Scientist: The target is a DNA-binding response regulator from Paraburkholderia, possibly just one domain of it.

Target sequence: MKIKVVLADQHPVVIVGLSYFLSNINTIDVIGEAGSPDEIPRLVSGGGCDVLVTGLLSSGGIKGGGLRLIEDIRRQFPDLKIVVFTMIRNHAITKQLLKLGVRSVINKSDQIDHLIIAIHTVYAGAVYFPAAGDAMSNAAGRISVAGSKSQELSQREMEVIRLIASGMSITEIAEYKHRAVQTVSAQKIKAMKKLGVSSEAELYQYAFESGMLHPTISEM

Starting binder sequence: SREREELRRRLAEIFEELGDDPGHPSYDEAARLLREIGDPEEVEVGEQILAYMRNAPEFAERLRRR

This is the structural model for those sequences.
């Protein structure tokens, strides 16, 4: 009996590569592939999917980013096991994924063999976090599933994060809100510390995935 | 850009060809395109898959013997 897996990722190379990789594993049967979030419900609703391996896909028509996708899938398919396969190393996003019932988060920069272990482990009803996430795995074992919302950011800290994520510089925010640049910078730093992010790239990803920002950027 | 999308389309096609025939001479082109496009997610996963494909005969044999 093979574990029936659906793969979802916005990058065709990732889908094709993973399908090839996993098809060589005797215990795994890749039964569907999705390039966009809209395709996932149809592929998993036939009653034959055991595990969904998905990136944090976002749809231009759905506000709220990839965390909303996971929430919607969990609500619609509560028995479906989910492995998230992502480049994100953001502790706040990982904690929110765990709260949503995701049993494994595998980083795309880690050894791809971890996906094999993750699929088997979550199929058996357990959690799996590899070495890069060992601290998170231990925290997940002790973390109550209750009450992890948009962290303990103050209203002003949240405001600053949202404005940064929309593309405003610290100086622009300071002028817009009539605050000292030092104050806005301190609020950004305090917010990043509370969220457990260490770079602006992680901060932008958090804002996007948590639904603070619409994907309205056409910078090019 | 259109150029970048064309490169991604070509890359996906090459990966499908390599998946059917891992010894296909397009291996070096796939590796070059991954780096030329430079998308971090595609590079991280794509390079691991290419390395895996390079060892395919040995891996496939181990799987058959399970």

All structures and binding outcomes here are computed, not measured.

The first trial combines Leu11Ala and Glu42Gln in the binder. What happens?

Colleague: Predicted affinity is much lower. Leu11, in the binder's first helix, originally rests against the target's Val13, while Glu42, in the third, hydrogen-bonds to the target's His11. Alanine offers less hydrophobic surface and glutamine removes a charge, but the new complex cannot be modelled reliably, and either edit could be responsible.

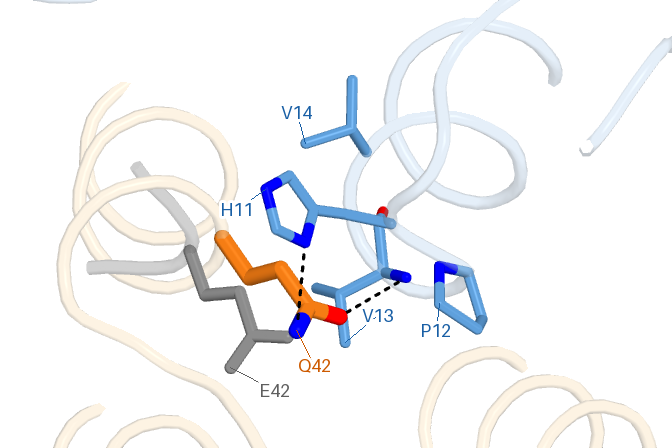
Glu42Gln near the target's His11, Pro12, Val13 and Val14, with the old side chain gray, the new one orange and target residues blue. Here and below, any dashes link polar atoms that lie close in one sampled model; the description keeps to bonds found in a majority of the models.

Scientist: What about Arg8Tyr, in the first helix?

Colleague: It is predicted to destabilize the complex. Arg8 has no consistent contact with the target, whereas tyrosine lies against the target's Pro12 and Val13. However, the binder's Glu42 trades its hydrogen bond to His11 for one to Val13's backbone, and its Tyr52 leaves the target's Tyr20. That rearrangement may cost more than the ring gains.

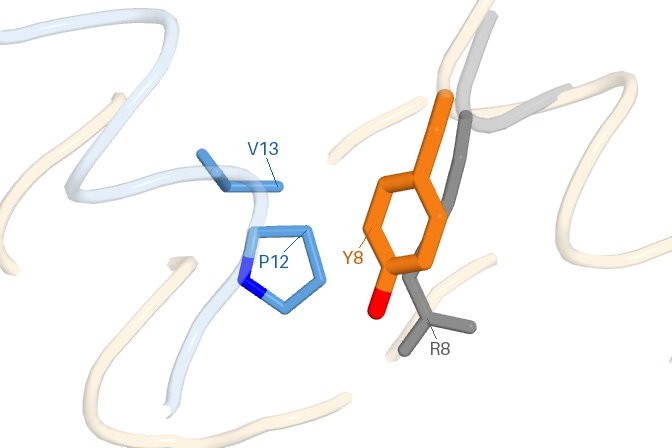
Arg8Tyr beside the target's Pro12 and Val13, with the old binder overlaid on the new pose.

Scientist: And Glu42Leu with Tyr52His, both in the third helix?

Colleague: Predicted affinity drops sharply. Leucine cannot form Glu42's hydrogen bond to the target's His11, and histidine is smaller and more polar than the tyrosine that meets the target's Tyr20 and Phe21. No dependable binding arrangement emerges, so both explanations remain tentative.

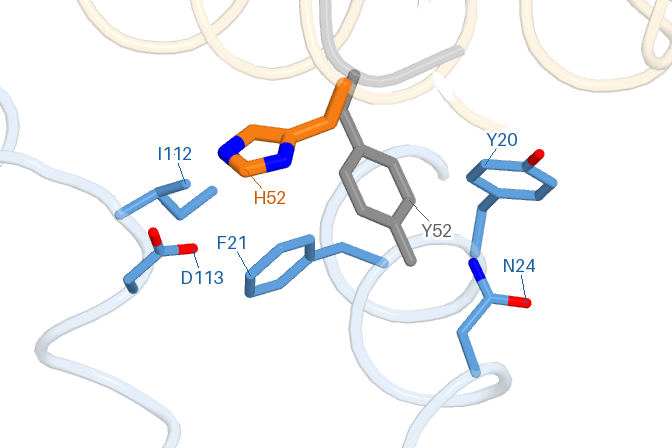
Tyr52His with the target's Tyr20, Phe21, Asn24, Ile112 and Asp113.

Scientist: How does Tyr52Trp do alone?

Colleague: It is predicted to destabilize the complex greatly, leaving the binder's placement uncertain. Tryptophan is still aromatic, but it is bulkier and lacks the hydroxyl. The site beside the target's Tyr20 and Phe21 may suit tyrosine's particular shape.

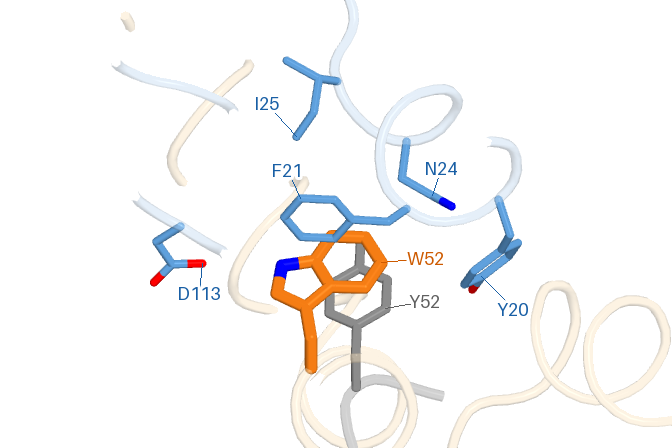
Tyr52Trp with the target's Tyr20, Phe21, Asn24, Ile25 and Asp113.

Scientist: Next, Leu11Lys and Glu44Arg?

Colleague: The pair gives much lower predicted affinity, with no trustworthy model of the complex. Lysine puts a charge where leucine covers the target's hydrophobic Val13. Glu44, in the third helix, touches the target's Met87 and Ser109, and arginine there could repel the nearby Lys108. The two effects cannot be separated.

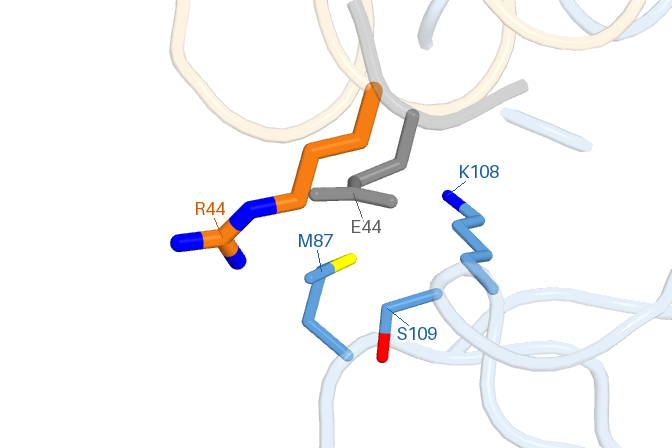
Glu44Arg near the target's Met87, Lys108 and Ser109.

Scientist: What does Gly19Ala do, in the first helix?

Colleague: Predicted affinity is higher. Glycine only grazes the target's Tyr20, while alanine's methyl group settles against it. Alanine also favors helices more than glycine does, so it may both fill a small gap and steady the backbone. This becomes the best design so far.

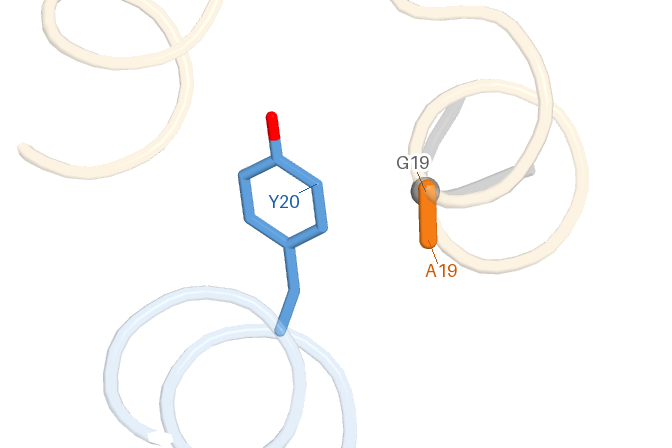
Gly19Ala beside the target's Tyr20.

Scientist: Building on that, what about Ala12Phe with Pro22Trp?

Colleague: Together they are predicted to destabilize the complex severely. Ala12, in the first helix, brushes the target's Pro12, Val13 and Val16, and phenylalanine makes firmer contact with Pro12 and Val16. But the loop residue Pro22 rests on the target's Tyr20, and tryptophan loses that contact. The binder also shifts, perhaps to accommodate one or both large rings.

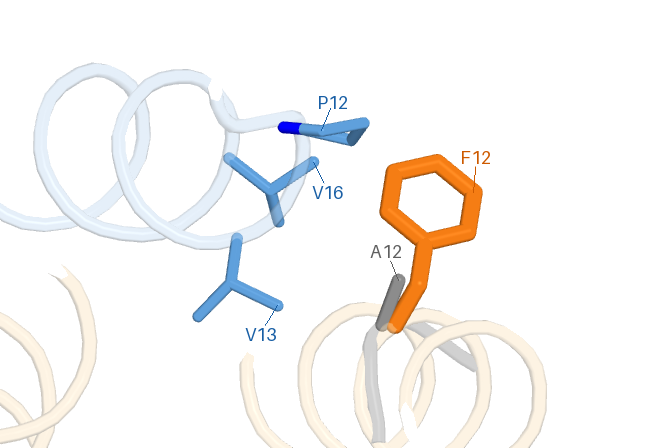
Ala12Phe near the target's Pro12, Val13 and Val16, with the old binder overlaid on the new pose.

Scientist: And Glu41Asp with Ala56Arg?

Colleague: This pair is predicted to stabilize the complex. In the third helix, Asp41 keeps glutamate's salt bridge to the target's Lys108 and its contacts with His11 and Met87, while no longer placing a negative charge close to the target's Asp9. The binder's Glu41 and Glu42 hydrogen bonds to His11 disappear, but its loop residue Asp39 forms one. Glu42 also gains contact with the target's Val13, and Glu44 with Lys108.

In the loop after that helix, Ala56 has no lasting contact, whereas the longer arginine hydrogen-bonds to the target's Asn24. Reduced repulsion and the added reach could each help. Both edits join Gly19Ala in the best design so far.

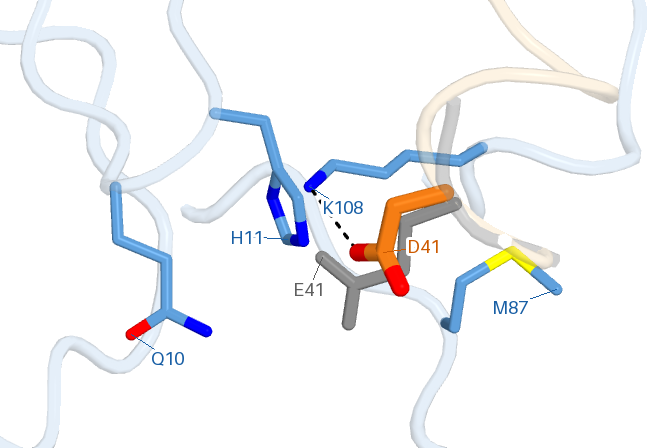
Glu41Asp with the target's Gln10, His11, Met87 and Lys108.

Scientist: How does that design respond to Arg8Tyr plus Tyr27Phe?

Colleague: Its predicted affinity falls steeply. Tyr8 only skims the target's Val13, and position 27, in the second helix, stays off the interface with either ring. The binder's Glu42 gains a hydrogen bond to Val13's backbone, while Glu44 loses the target's Lys108. These small changes don't explain so large a drop.

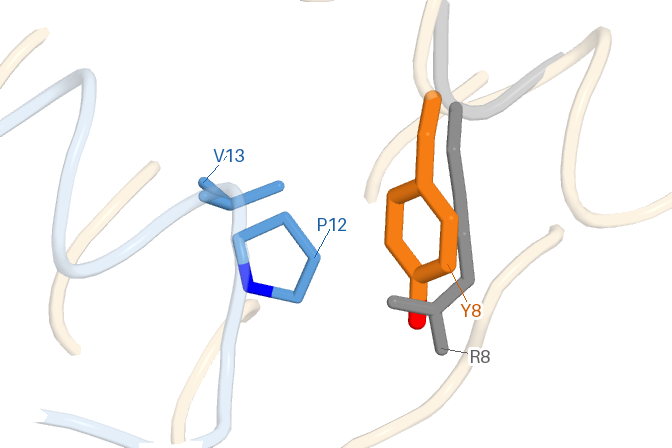
Arg8Tyr near the target's Pro12 and Val13, with the old binder overlaid on the new pose.

Scientist: What about Gly46Ile, in the third helix?

Colleague: The complex is predicted to be far less stable. Isoleucine presses against the target's Val13, which glycine scarcely reaches, but the binder moves. Its Gln48 loses hydrogen bonds to the backbone of the target's Lys108 and Asp110, gaining one to Ser109, and its Glu16 leaves the target's Val16. Despite new contacts with the target's Gly17 and Leu18, the branched side chain seems too large for this close approach.

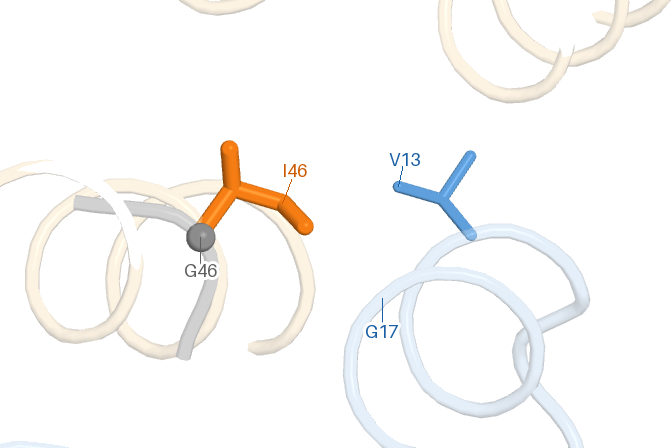
Gly46Ile beside the target's Val13 and Gly17, with the old binder overlaid on the new pose.

Scientist: And Glu42Asp?

Colleague: Predicted affinity is much lower. Glutamate spans the target's His11 and Val13, while aspartate touches only Val13. The binder's Phe15, Glu44 and Tyr52 also lose the target's Val16, Lys108 and Asn24, respectively. Since the charge is unchanged, length probably matters here, even though the same shortening is tolerated at position 41.

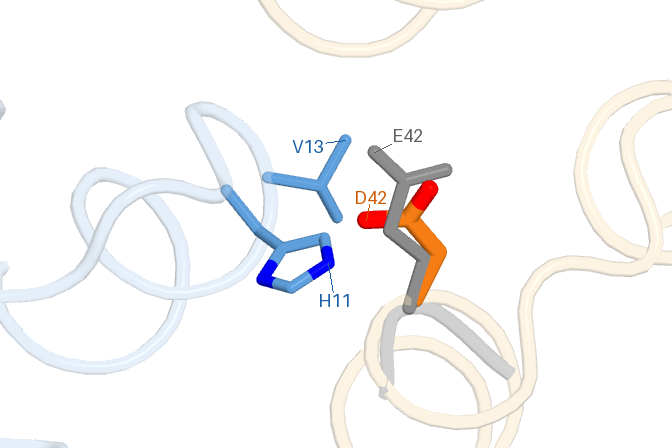
Glu42Asp with the target's His11 and Val13.

Scientist: What comes of Arg8Tyr with Asp39Thr?

Colleague: The combination is predicted to destabilize the complex. Tyr8, like arginine, makes no stable contact. Thr39 preserves aspartate's hydrogen bond to the target's His11 and fits more closely against it, but gives up a negative charge, and the binder's Phe15 loses the target's Val16. Arg8Tyr is unfavorable alone in the starting design, so threonine's own effect is unclear.

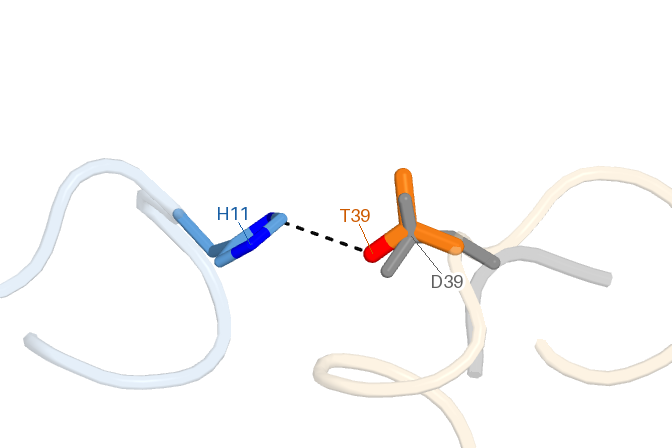
Asp39Thr beside the target's His11.

Scientist: And Arg8Tyr with Ile49Val?

Colleague: There is a large fall in predicted affinity. Ile49, in the third helix, reaches the target's Gly17, Phe21 and Ile112, while the shorter valine retains only Gly17, plausibly leaving a hydrophobic gap. Tyr8 gains contact with the target's Pro12, but the binder's Glu16 and Glu44 lose Val16 and Lys108. Either edit may contribute.

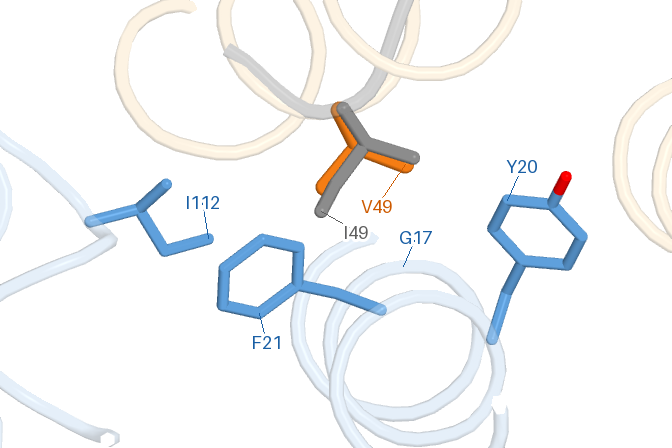
Ile49Val with the target's Gly17, Tyr20, Phe21 and Ile112, the old binder overlaid on the new pose.

Scientist: How about Asp41Asn and Glu58Asp?

Colleague: Predicted affinity is lower. Asparagine keeps aspartate's neighbors, but its neutral amide replaces the salt bridge to the target's Lys108 with a hydrogen bond, and the binder's Asp39 stops bonding to His11. In the fourth helix, Asp58 loses glutamate's faint contact with the target's Tyr20. The missing charge is a plausible cause, though this trial doesn't isolate it.

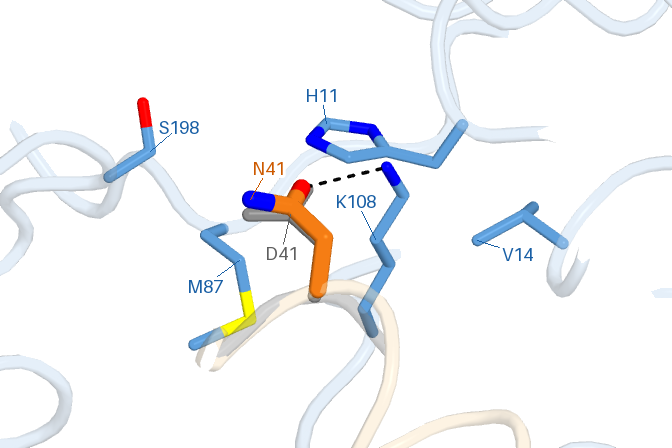
Asp41Asn with the target's His11, Val14, Met87, Lys108 and Ser198, the old binder overlaid on the new pose.

Scientist: What happens with Arg8Tyr and Glu44Ala?

Colleague: They are predicted to destabilize the complex substantially. Alanine still touches the target's Met87 and Lys108, but loses Ser109 and removes a negative charge near that lysine. Tyr8 has only glancing contact with the target's Pro12 and Val13. The binder's Ile49 gains Tyr20 while its Glu16 loses Val16. Glutamate's reach and charge may matter, but Arg8Tyr confounds the comparison.

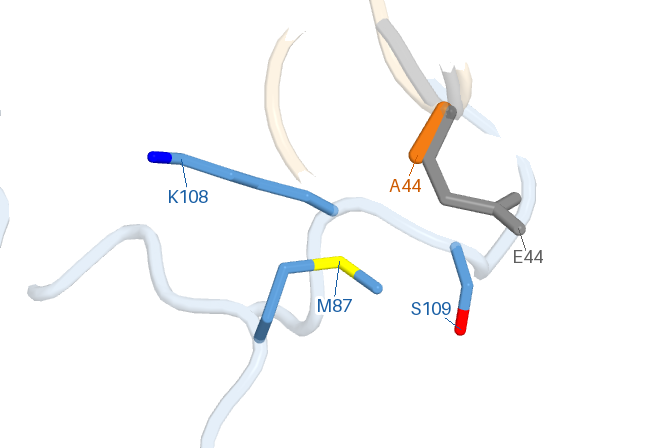
Glu44Ala with the target's Met87, Lys108 and Ser109.

Scientist: And Glu42Asp together with Gly46Ile?

Colleague: Predicted affinity is far lower, and the binder has no reliable placement. Separately, the first edit loses contact with the target's His11 and the second appears to crowd its Val13. Nothing suggests that shortening one side chain makes room for the other.

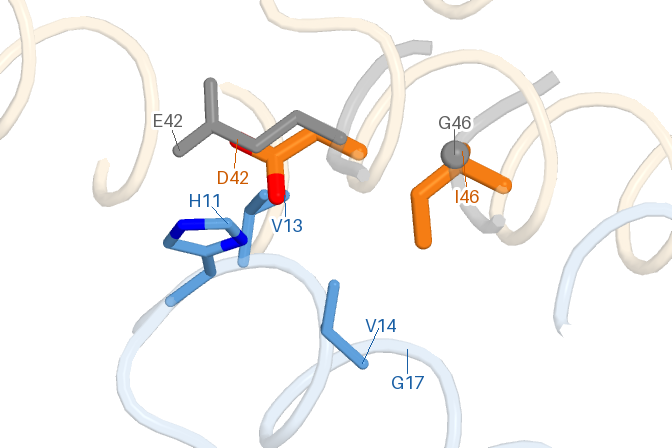
Glu42Asp and Gly46Ile near the target's His11, Val13, Val14 and Gly17.

Scientist: What about Leu18Ile, in the first helix?

Colleague: It is predicted to destabilize the complex strongly. Neither side chain consistently touches the target, yet the binder's Phe15 loses the target's Val16 and its Tyr52 loses Asn24. Isoleucine branches close to the backbone and suits helices less well, so it may disturb the binder's fold. Direct contacts offer no explanation.

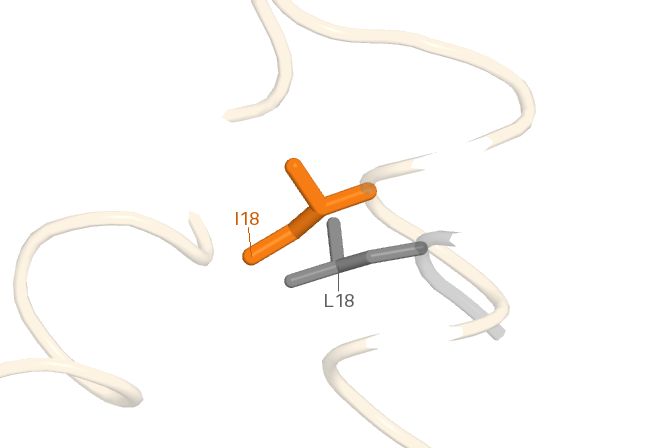
Leu18Ile, with no target residue close enough to be drawn.

Scientist: Which design is best overall?

Colleague: The one carrying Gly19Ala, Glu41Asp and Ala56Arg. Its predicted affinity is much higher than the starting design's, and its interface is modelled with confidence.

Final binder sequence: SREREELRRRLAEIFEELADDPGHPSYDEAARLLREIGDPDEVEVGEQILAYMRNRPEFAERLRRR

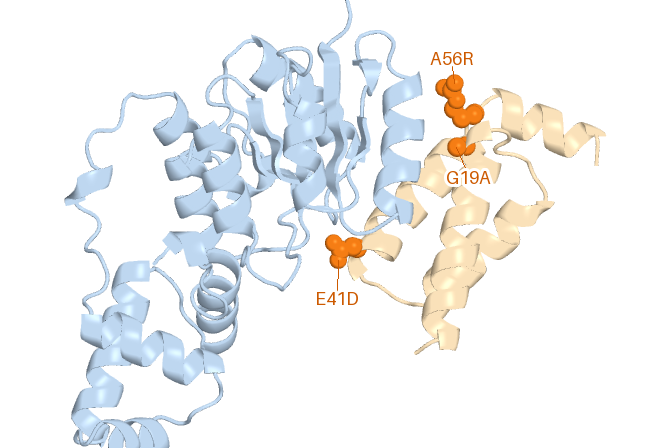
The whole final complex, with the target pale blue, the binder pale orange and the side chains that differ from the start as orange spheres.

Scientist: So what does this target want from a binder?

Colleague: The predictions favor a close hydrophobic fit along the target's helix from Val13 to Phe21. The binder supplies Leu11 and Phe15 at Val13, Val45 at Val14 and Phe85, Ile49 at Phe21 and Ile112, and Tyr52 at Tyr20 and Phe21. A small alanine at binder position 19 joins Pro22 and Met53 against the target's Tyr20, while position 46 does better as glycine than isoleucine.

Around the target's His11 and Lys108, they favor acidic side chains of particular lengths: aspartate at binder positions 39 and 41, and glutamate at 42 and 44. The binder's Gln48 hydrogen-bonds to the target's backbone from Lys108 to Ile112, and its Arg56 reaches Asn24. Only some of these preferences rest on single edits. Others come from paired edits or from contacts alone.

The predictions argue against tyrosine at binder position 8, isoleucine at 18 or 46, aspartate at 42 and tryptophan at 52. More tentatively, they discourage shrinking Leu11 or Ile49, or removing negative charge near the target's Lys108. Added bulk is favored only where it leaves the existing fit intact.